# Minibinder design against an HD domain-containing protein from the Patescibacteria group

Target sequence: MGNIELNPVKLGDLEVGWWKAHNDKDKPRMAQLLIEHNVALYGFAPEEAQEALKSLVQGVNYHDTREWDKAVEVTTSYYQKIKDKTGLGFDPKEVAKLEVGWWKLHDELEENPDKTRLAETFAKLYATQFGIGVEKMTKAGKLKAEATREHDLAEKSGTPEDEVENHWDKANQLLIEFYSELKTAIGG

Starting binder sequence: MTPREILEAVLEFLEEFGDEDGDDVEEYYVEVLEEIAGKDDGEVREIIKRVIIVLEFAPYMPRF

All structures and binding changes described here were computational predictions, and none was checked by experiment.

## Variant 1

The binder mutations Asp24Asn, Glu31Asp and Met61Ser sharply reduced predicted binding, and the starting sequence remained the working design. No reliable binding mode emerged. Loop residue Met61 had rested against target Lys27, Met30, Ala31 and Leu34, a surface that serine is probably too small and polar to cover. In helix 2, Glu31 had formed a salt bridge with target Arg29, and Asp24 had touched target Asp26.

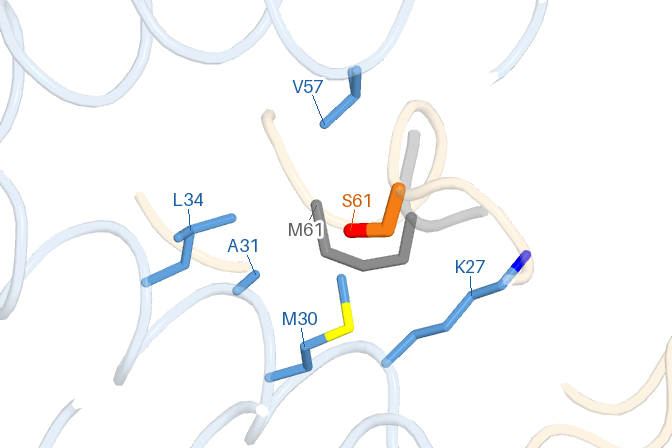
Met61Ser near target Lys27, Met30, Ala31 and Leu34, with the old side chain gray, the new one orange and target residues blue. In every panel, a dashed line is a polar contact in that particular model; a bond that most other predictions lack is treated as absent in the text.

## Variant 2

Predicted binding was essentially unchanged by Asp24His, Pro59Glu and Met61Trp, which were not retained. Binder Trp61 kept target Met30 and Leu34 and reached Val57, while His24 added target Lys25. Binder Glu59 found no lasting partner, and Pro62 lost target Met30 and Val57. Gains and losses may have cancelled.

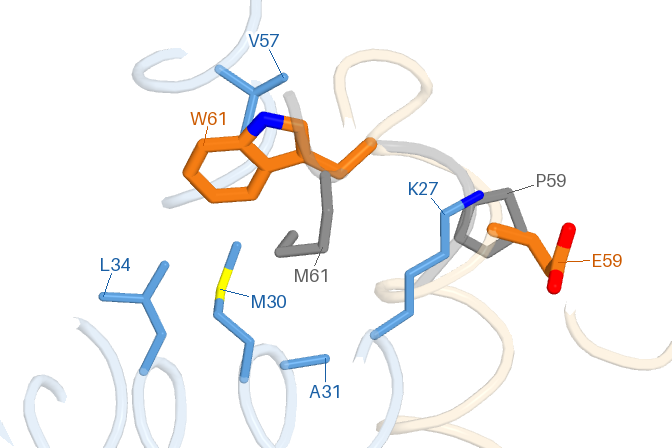
Met61Trp and Pro59Glu with target Lys27, Met30, Leu34 and Val57.

## Variant 3

Glu31Tyr, Glu56Tyr and Met61Pro underperformed badly in silico and were discarded. The complex could not be modelled with confidence. The mutations removed the binder's charged partner for target Arg29, the glutamate that hydrogen-bonded to target Gln50, and the long nonpolar methionine. Proline may also have constrained the loop.

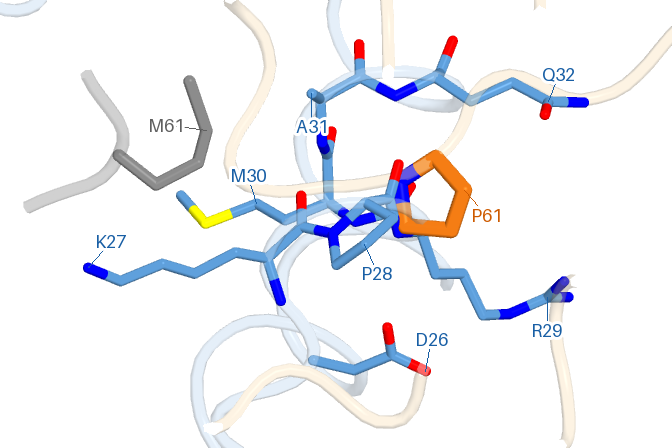
Met61Pro, overlaid on the earlier design's pose, near target Lys27, Met30 and Ala31.

## Variant 4

Glu31Lys, Arg50Gly and Tyr60Trp were predicted to be very harmful together and were dropped. The binder's placement became uncertain. Lysine put a positive charge where Glu31 had paired with target Arg29, glycine may have destabilized helix 3, and tryptophan enlarged a ring that had leaned on target Lys54.

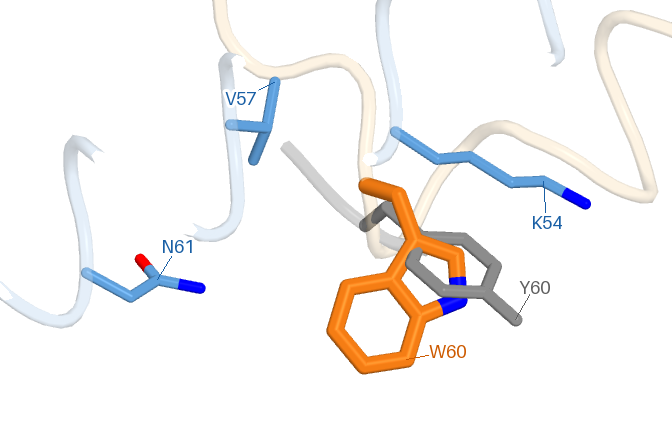
Tyr60Trp, overlaid on the earlier design's pose, with target Lys54, Val57 and Asn61.

## Variant 5

The variant carrying Ile53Leu and Arg63Gly outperformed the starting sequence in silico and became the working design. In helix 3, binder Leu53 preserved the contacts with target Glu47 and Gln50, including a backbone hydrogen bond to the latter, and added Ile35 and Pro46. Leucine branches farther from the backbone than isoleucine, which may have suited this nonpolar patch. Glycine replaced an unengaged arginine and possibly freed the loop, where binder Pro62 gained a backbone hydrogen bond to target His22.

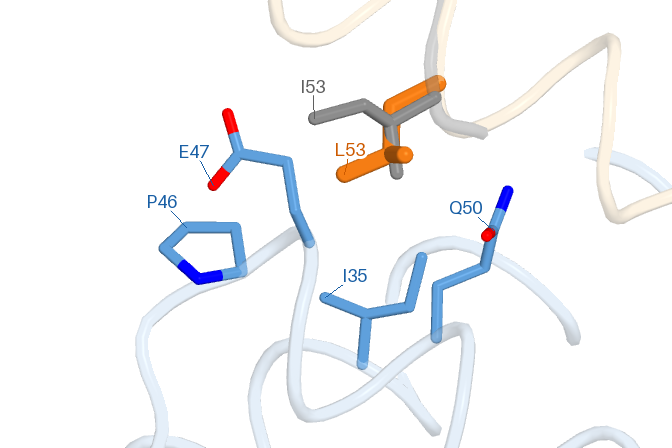
Ile53Leu with target Ile35, Pro46, Glu47 and Gln50.

## Variant 6

Predicted binding fell steeply with Leu53Phe and Glu56Leu, and both were rejected. No dependable pose was obtained. Phenylalanine may have been too bulky for the space beside target Ile35 and Pro46, while binder Leu56 placed a nonpolar group near the polar ends of target Gln50 and Lys54.

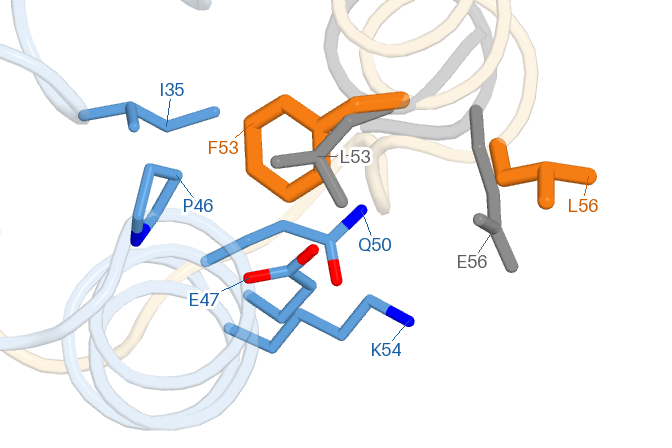
Leu53Phe and Glu56Leu, overlaid on the earlier design's pose, near target Ile35, Pro46, Gln50 and Lys54.

## Variant 7

Asp24His and Phe57Leu improved predicted binding, and both entered the working design. Binder His24 hydrogen-bonded to the backbone of target Asp24 and removed a negative charge beside target Asp26. In helix 3, binder Leu57 kept target Ala31, Ile35, Gln50, Leu53 and Lys54 but gave up Leu34 and Val57. The smaller side chain may have let its neighbors settle, since binder Met61 reached target Val57 and Tyr60 formed a backbone hydrogen bond to target Asn61. Neither mutation was tested alone.

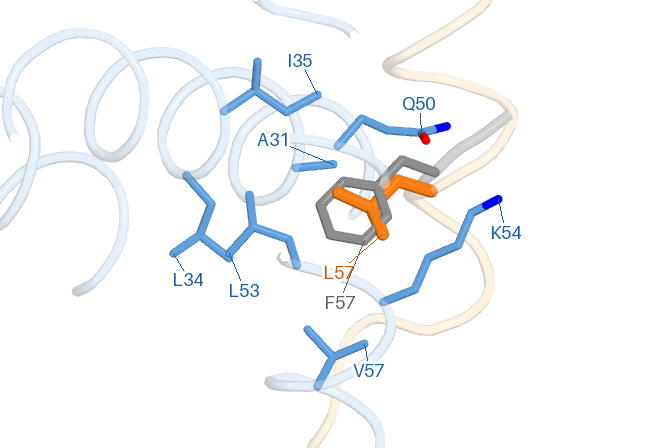
Phe57Leu among target Ala31, Ile35, Gln50, Leu53 and Lys54.

## Variant 8

Leu57Met with Met61Tyr underperformed the working design by a wide margin in silico and was set aside. The binder had no well-defined position. Both original residues had contacted target Ala31 on the same nonpolar surface, and reshaping them together may have spoiled the fit. Bulk at binder position 61 was an insufficient explanation, given the tolerance of tryptophan in variant 2.

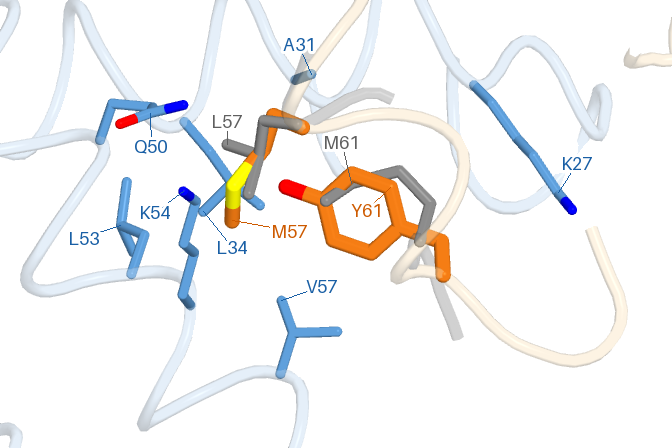
Met61Tyr and Leu57Met with target Lys27, Ala31, Leu34 and Leu53.

## Variant 9

Asp21Trp, Leu57Tyr and Phe64Glu greatly reduced predicted binding and were not kept. Binder Tyr57 touched more of the target than leucine had and hydrogen-bonded to the backbone of target Leu53. However, Trp21 traded a salt bridge with target Lys27 for contact with Pro28, and terminal Glu64 lost the phenylalanine's packing against target His22, Lys25 and Lys27. These losses, or crowding by the tyrosine, may have outweighed the added contacts.

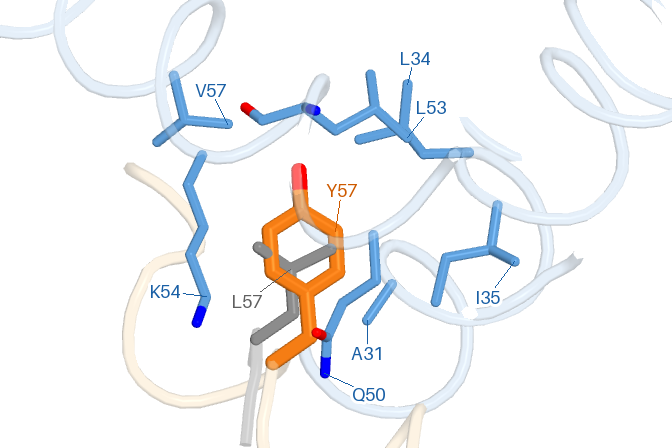
Leu57Tyr with target Ala31, Leu34, Ile35, Leu53 and Val57.

## Variant 10

The pair Glu27Arg and Val54Asn was predicted to be strongly harmful, so the working design stood. In helix 2, Arg27 replaced a like-charge approach to target Asp26 with a salt bridge, although binder Asp21 lost its own with target Lys27. In helix 3, Asn54 hydrogen-bonded to target Gln32 but no longer touched Pro28. The new polar bonds apparently did not make up for the lost interactions.

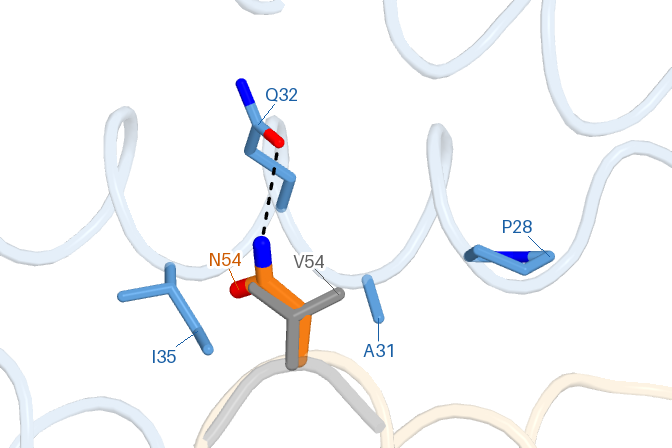
Val54Asn near target Pro28, Ala31, Gln32 and Ile35.

## Variant 11

Glu16Lys, Tyr28Phe and Tyr29Ile greatly improved predicted binding, and all three joined the working design. In helix 2, Phe28 stayed against target Pro28 but lacked the hydroxyl that had bonded to Gln32. Binder Arg50 took over that hydrogen bond, and binder Phe17 also reached target Pro28, suggesting a fuller nonpolar cover for the proline ring. Binder positions 16 and 29 had no persistent target contact before or after, so any contribution from them was presumably indirect.

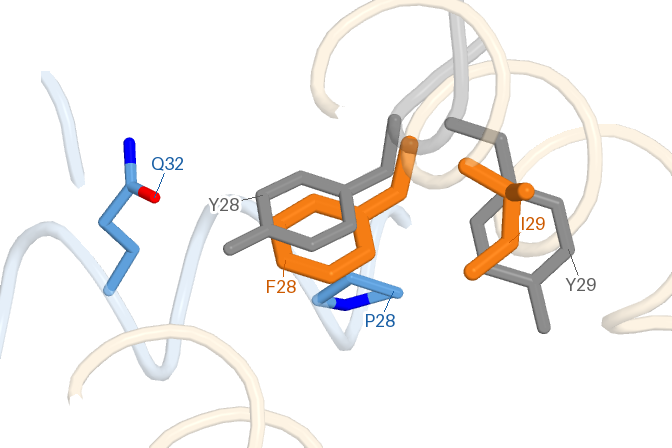
Tyr28Phe and Tyr29Ile with target Pro28 and Gln32.

## Variant 12

Val54Ala and Pro62Val performed far below the working design in silico and were abandoned. Binder Ala54 touched target Ala31 and Gln32 but lost Pro28, as did binder Phe17. In the loop, Pro62 had lain against target Met30 and Val60, whereas valine only grazed Lys27 and Asn61. Both mutations thus appeared to loosen nonpolar packing.

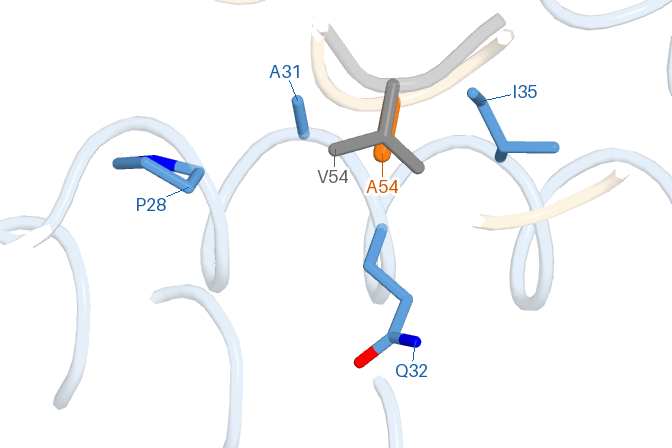
Val54Ala with target Pro28, Ala31 and Gln32.

## Variant 13

Asp19Pro and Glu27Arg were predicted to be harmless but offered no advantage, and neither was adopted. Binder position 19 stayed off the interface. Arg27 again formed a salt bridge with target Asp26, perhaps too exposed to water to matter. This result pointed to Val54Asn as the likelier liability in variant 10.

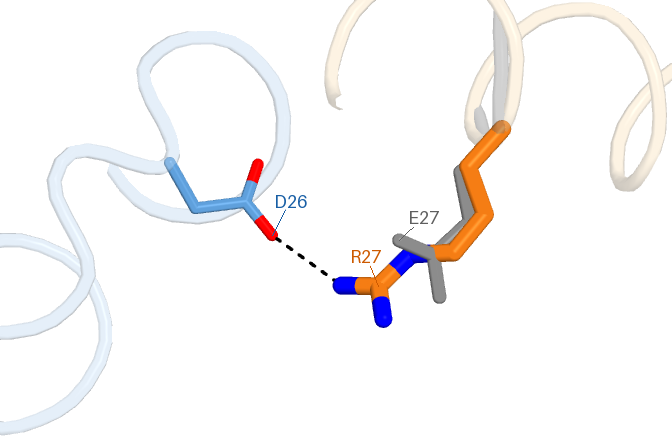
Glu27Arg with target Asp26.

## Variant 14

A large drop in predicted binding followed Leu53Ala and Ala58Lys, which were rejected. Binder Ala53 retained target Pro46 and Gln50 but lost Glu47 and the backbone hydrogen bond to Gln50. Also in helix 3, Lys58 brought bulk and positive charge against target Lys27 and Pro28. It may have displaced its neighbors, because binder Asp21, Phe17 and His24 each lost an interaction in that region.

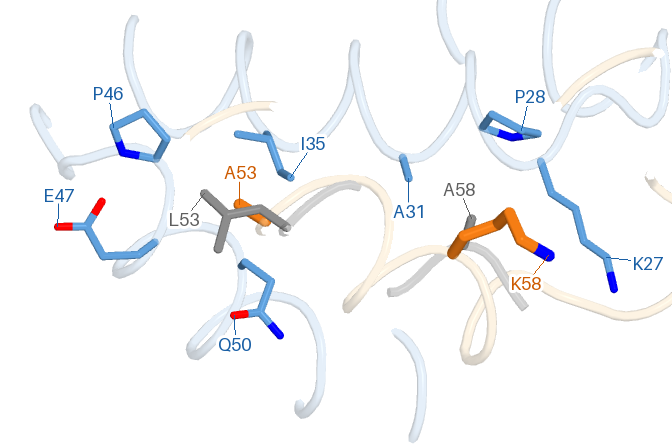
Leu53Ala and Ala58Lys with target Lys27, Pro28, Pro46, Glu47 and Gln50.

## Variant 15

With Arg50Glu and Val54Ala, predicted binding was much reduced, and the working design was kept. Binder Glu50 did not maintain the arginine's hydrogen bond to target Gln32. Ala54 and Phe17 again lost target Pro28, and binder Glu56 lost a salt bridge with target Lys54. New contacts from binder Phe28 and Leu55 evidently did not compensate.

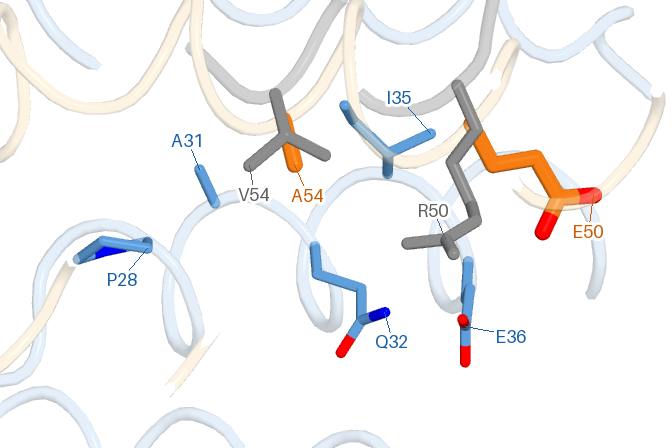
Val54Ala and Arg50Glu near target Pro28, Gln32 and Glu36.

## Variant 16

Leu14Thr, Glu15Lys and Asp40Ser were predicted to be highly harmful and were not carried forward. No credible complex resulted, yet none of these binder positions had consistently touched the target, so contacts did not explain the outcome. The binder's own fold may have suffered, for example from threonine replacing leucine in helix 1.

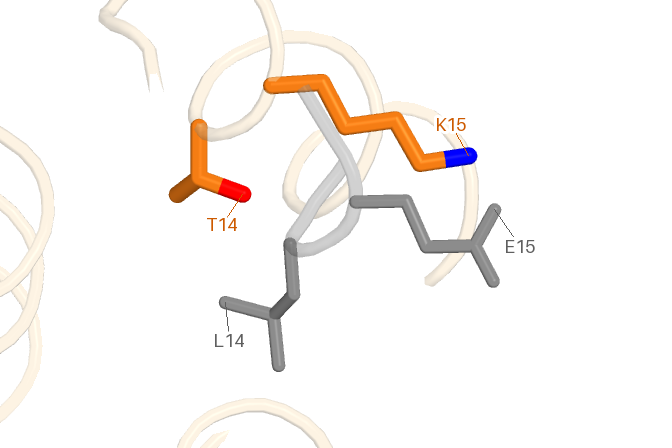
Leu14Thr and Glu15Lys, overlaid on the earlier design's pose, with no target residue close enough to draw.

## Variant 17

Arg50Asn combined with Pro62Val underperformed severely in silico and was discarded. The shorter binder Asn50 lost the hydrogen bond to target Gln32. Val62 again left target Met30 and Val60, and binder Phe64 lost target Lys25, suggesting that proline had helped to position the tail. A new salt bridge from binder Lys49 to target Glu47 did not rescue the variant.

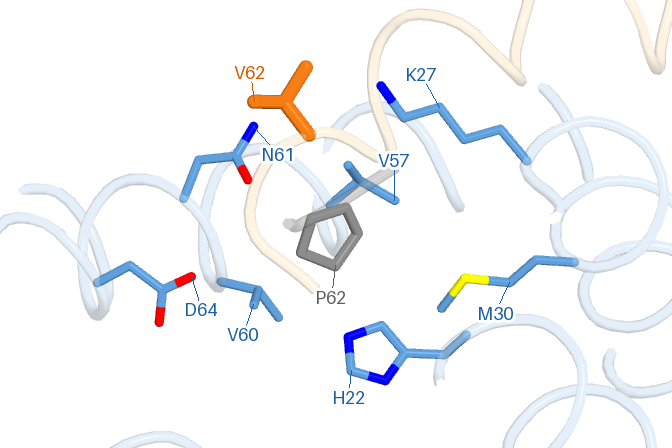
Pro62Val with target Lys27, Met30, Val60 and Asn61.

## Variant 18

Glu27Arg and Val54Ala markedly reduced predicted binding, leaving the working design in place. Binder Arg27 only brushed target Asp26, and Asp21 lost its salt bridge with target Lys27. Ala54 and Phe17 once more parted from target Pro28. Because Glu27Arg had been tolerated in variant 13, the loss of valine was the more probable cause.

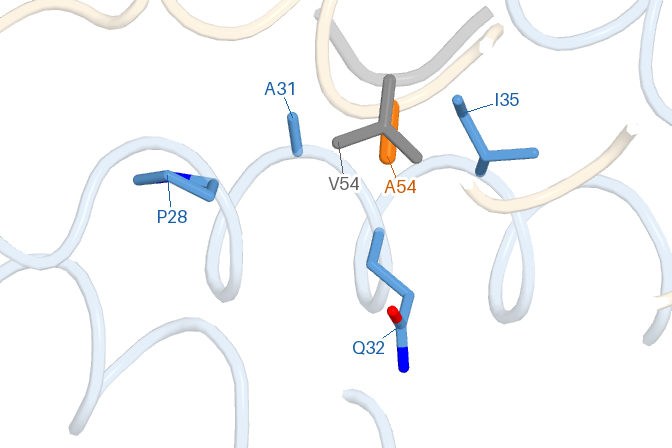
Val54Ala beside target Pro28, Ala31, Gln32 and Ile35.

## Final design and predicted preferences of the target

Variant 11 was the best overall, far outperforming the starting sequence in silico with a confidently modelled interface. It carried Glu16Lys, Asp24His, Tyr28Phe, Tyr29Ile, Ile53Leu, Phe57Leu and Arg63Gly.

Final binder sequence: MTPREILEAVLEFLEKFGDEDGDHVEEFIVEVLEEIAGKDDGEVREIIKRVILVLELAPYMPGF

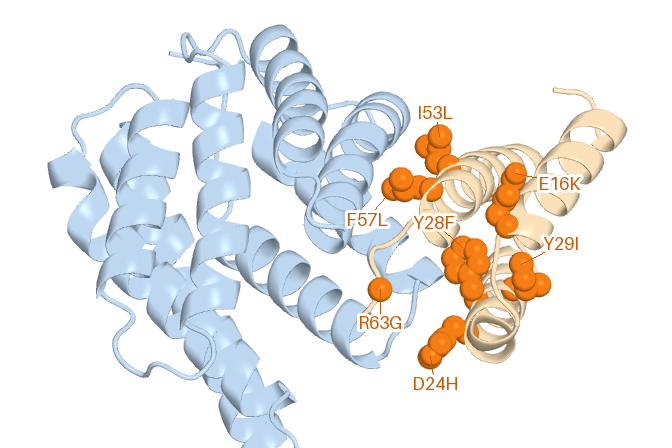
The final complex, with the target pale blue, the binder pale orange and side chains that differ from the start as orange spheres.

Most preferences were inferred from combined mutations. The predictions favored medium-sized aliphatic side chains along binder helix 3: Leu53 against target Pro46 and Gln50, Val54 against target Pro28 and Gln32, and Leu57 against target Ala31, Ile35 and Leu53. Binder Phe17 and Phe28 completed the cover of target Pro28, and a small Ala58 sat beside target Lys27. In the tail, they favored Met61 and Pro62 around target Met30, followed by a flexible Gly63 and an aromatic Phe64 at target His22.

The favored polar pairings joined binder Asp21 to target Lys27, His24 to the target Asp24 backbone, Arg50 to target Gln32, and Glu56 to target Gln50 and Lys54. An added salt bridge to target Asp26 brought no predicted gain.

The predictions argued against alanine or asparagine at binder position 54, alanine or phenylalanine at 53, methionine or tyrosine at 57, lysine at 58, and serine, proline or tyrosine at 61. They also disfavored replacing binder Glu31, Arg50, Glu56 or Pro62, and giving up nonpolar packing for an extra hydrogen bond.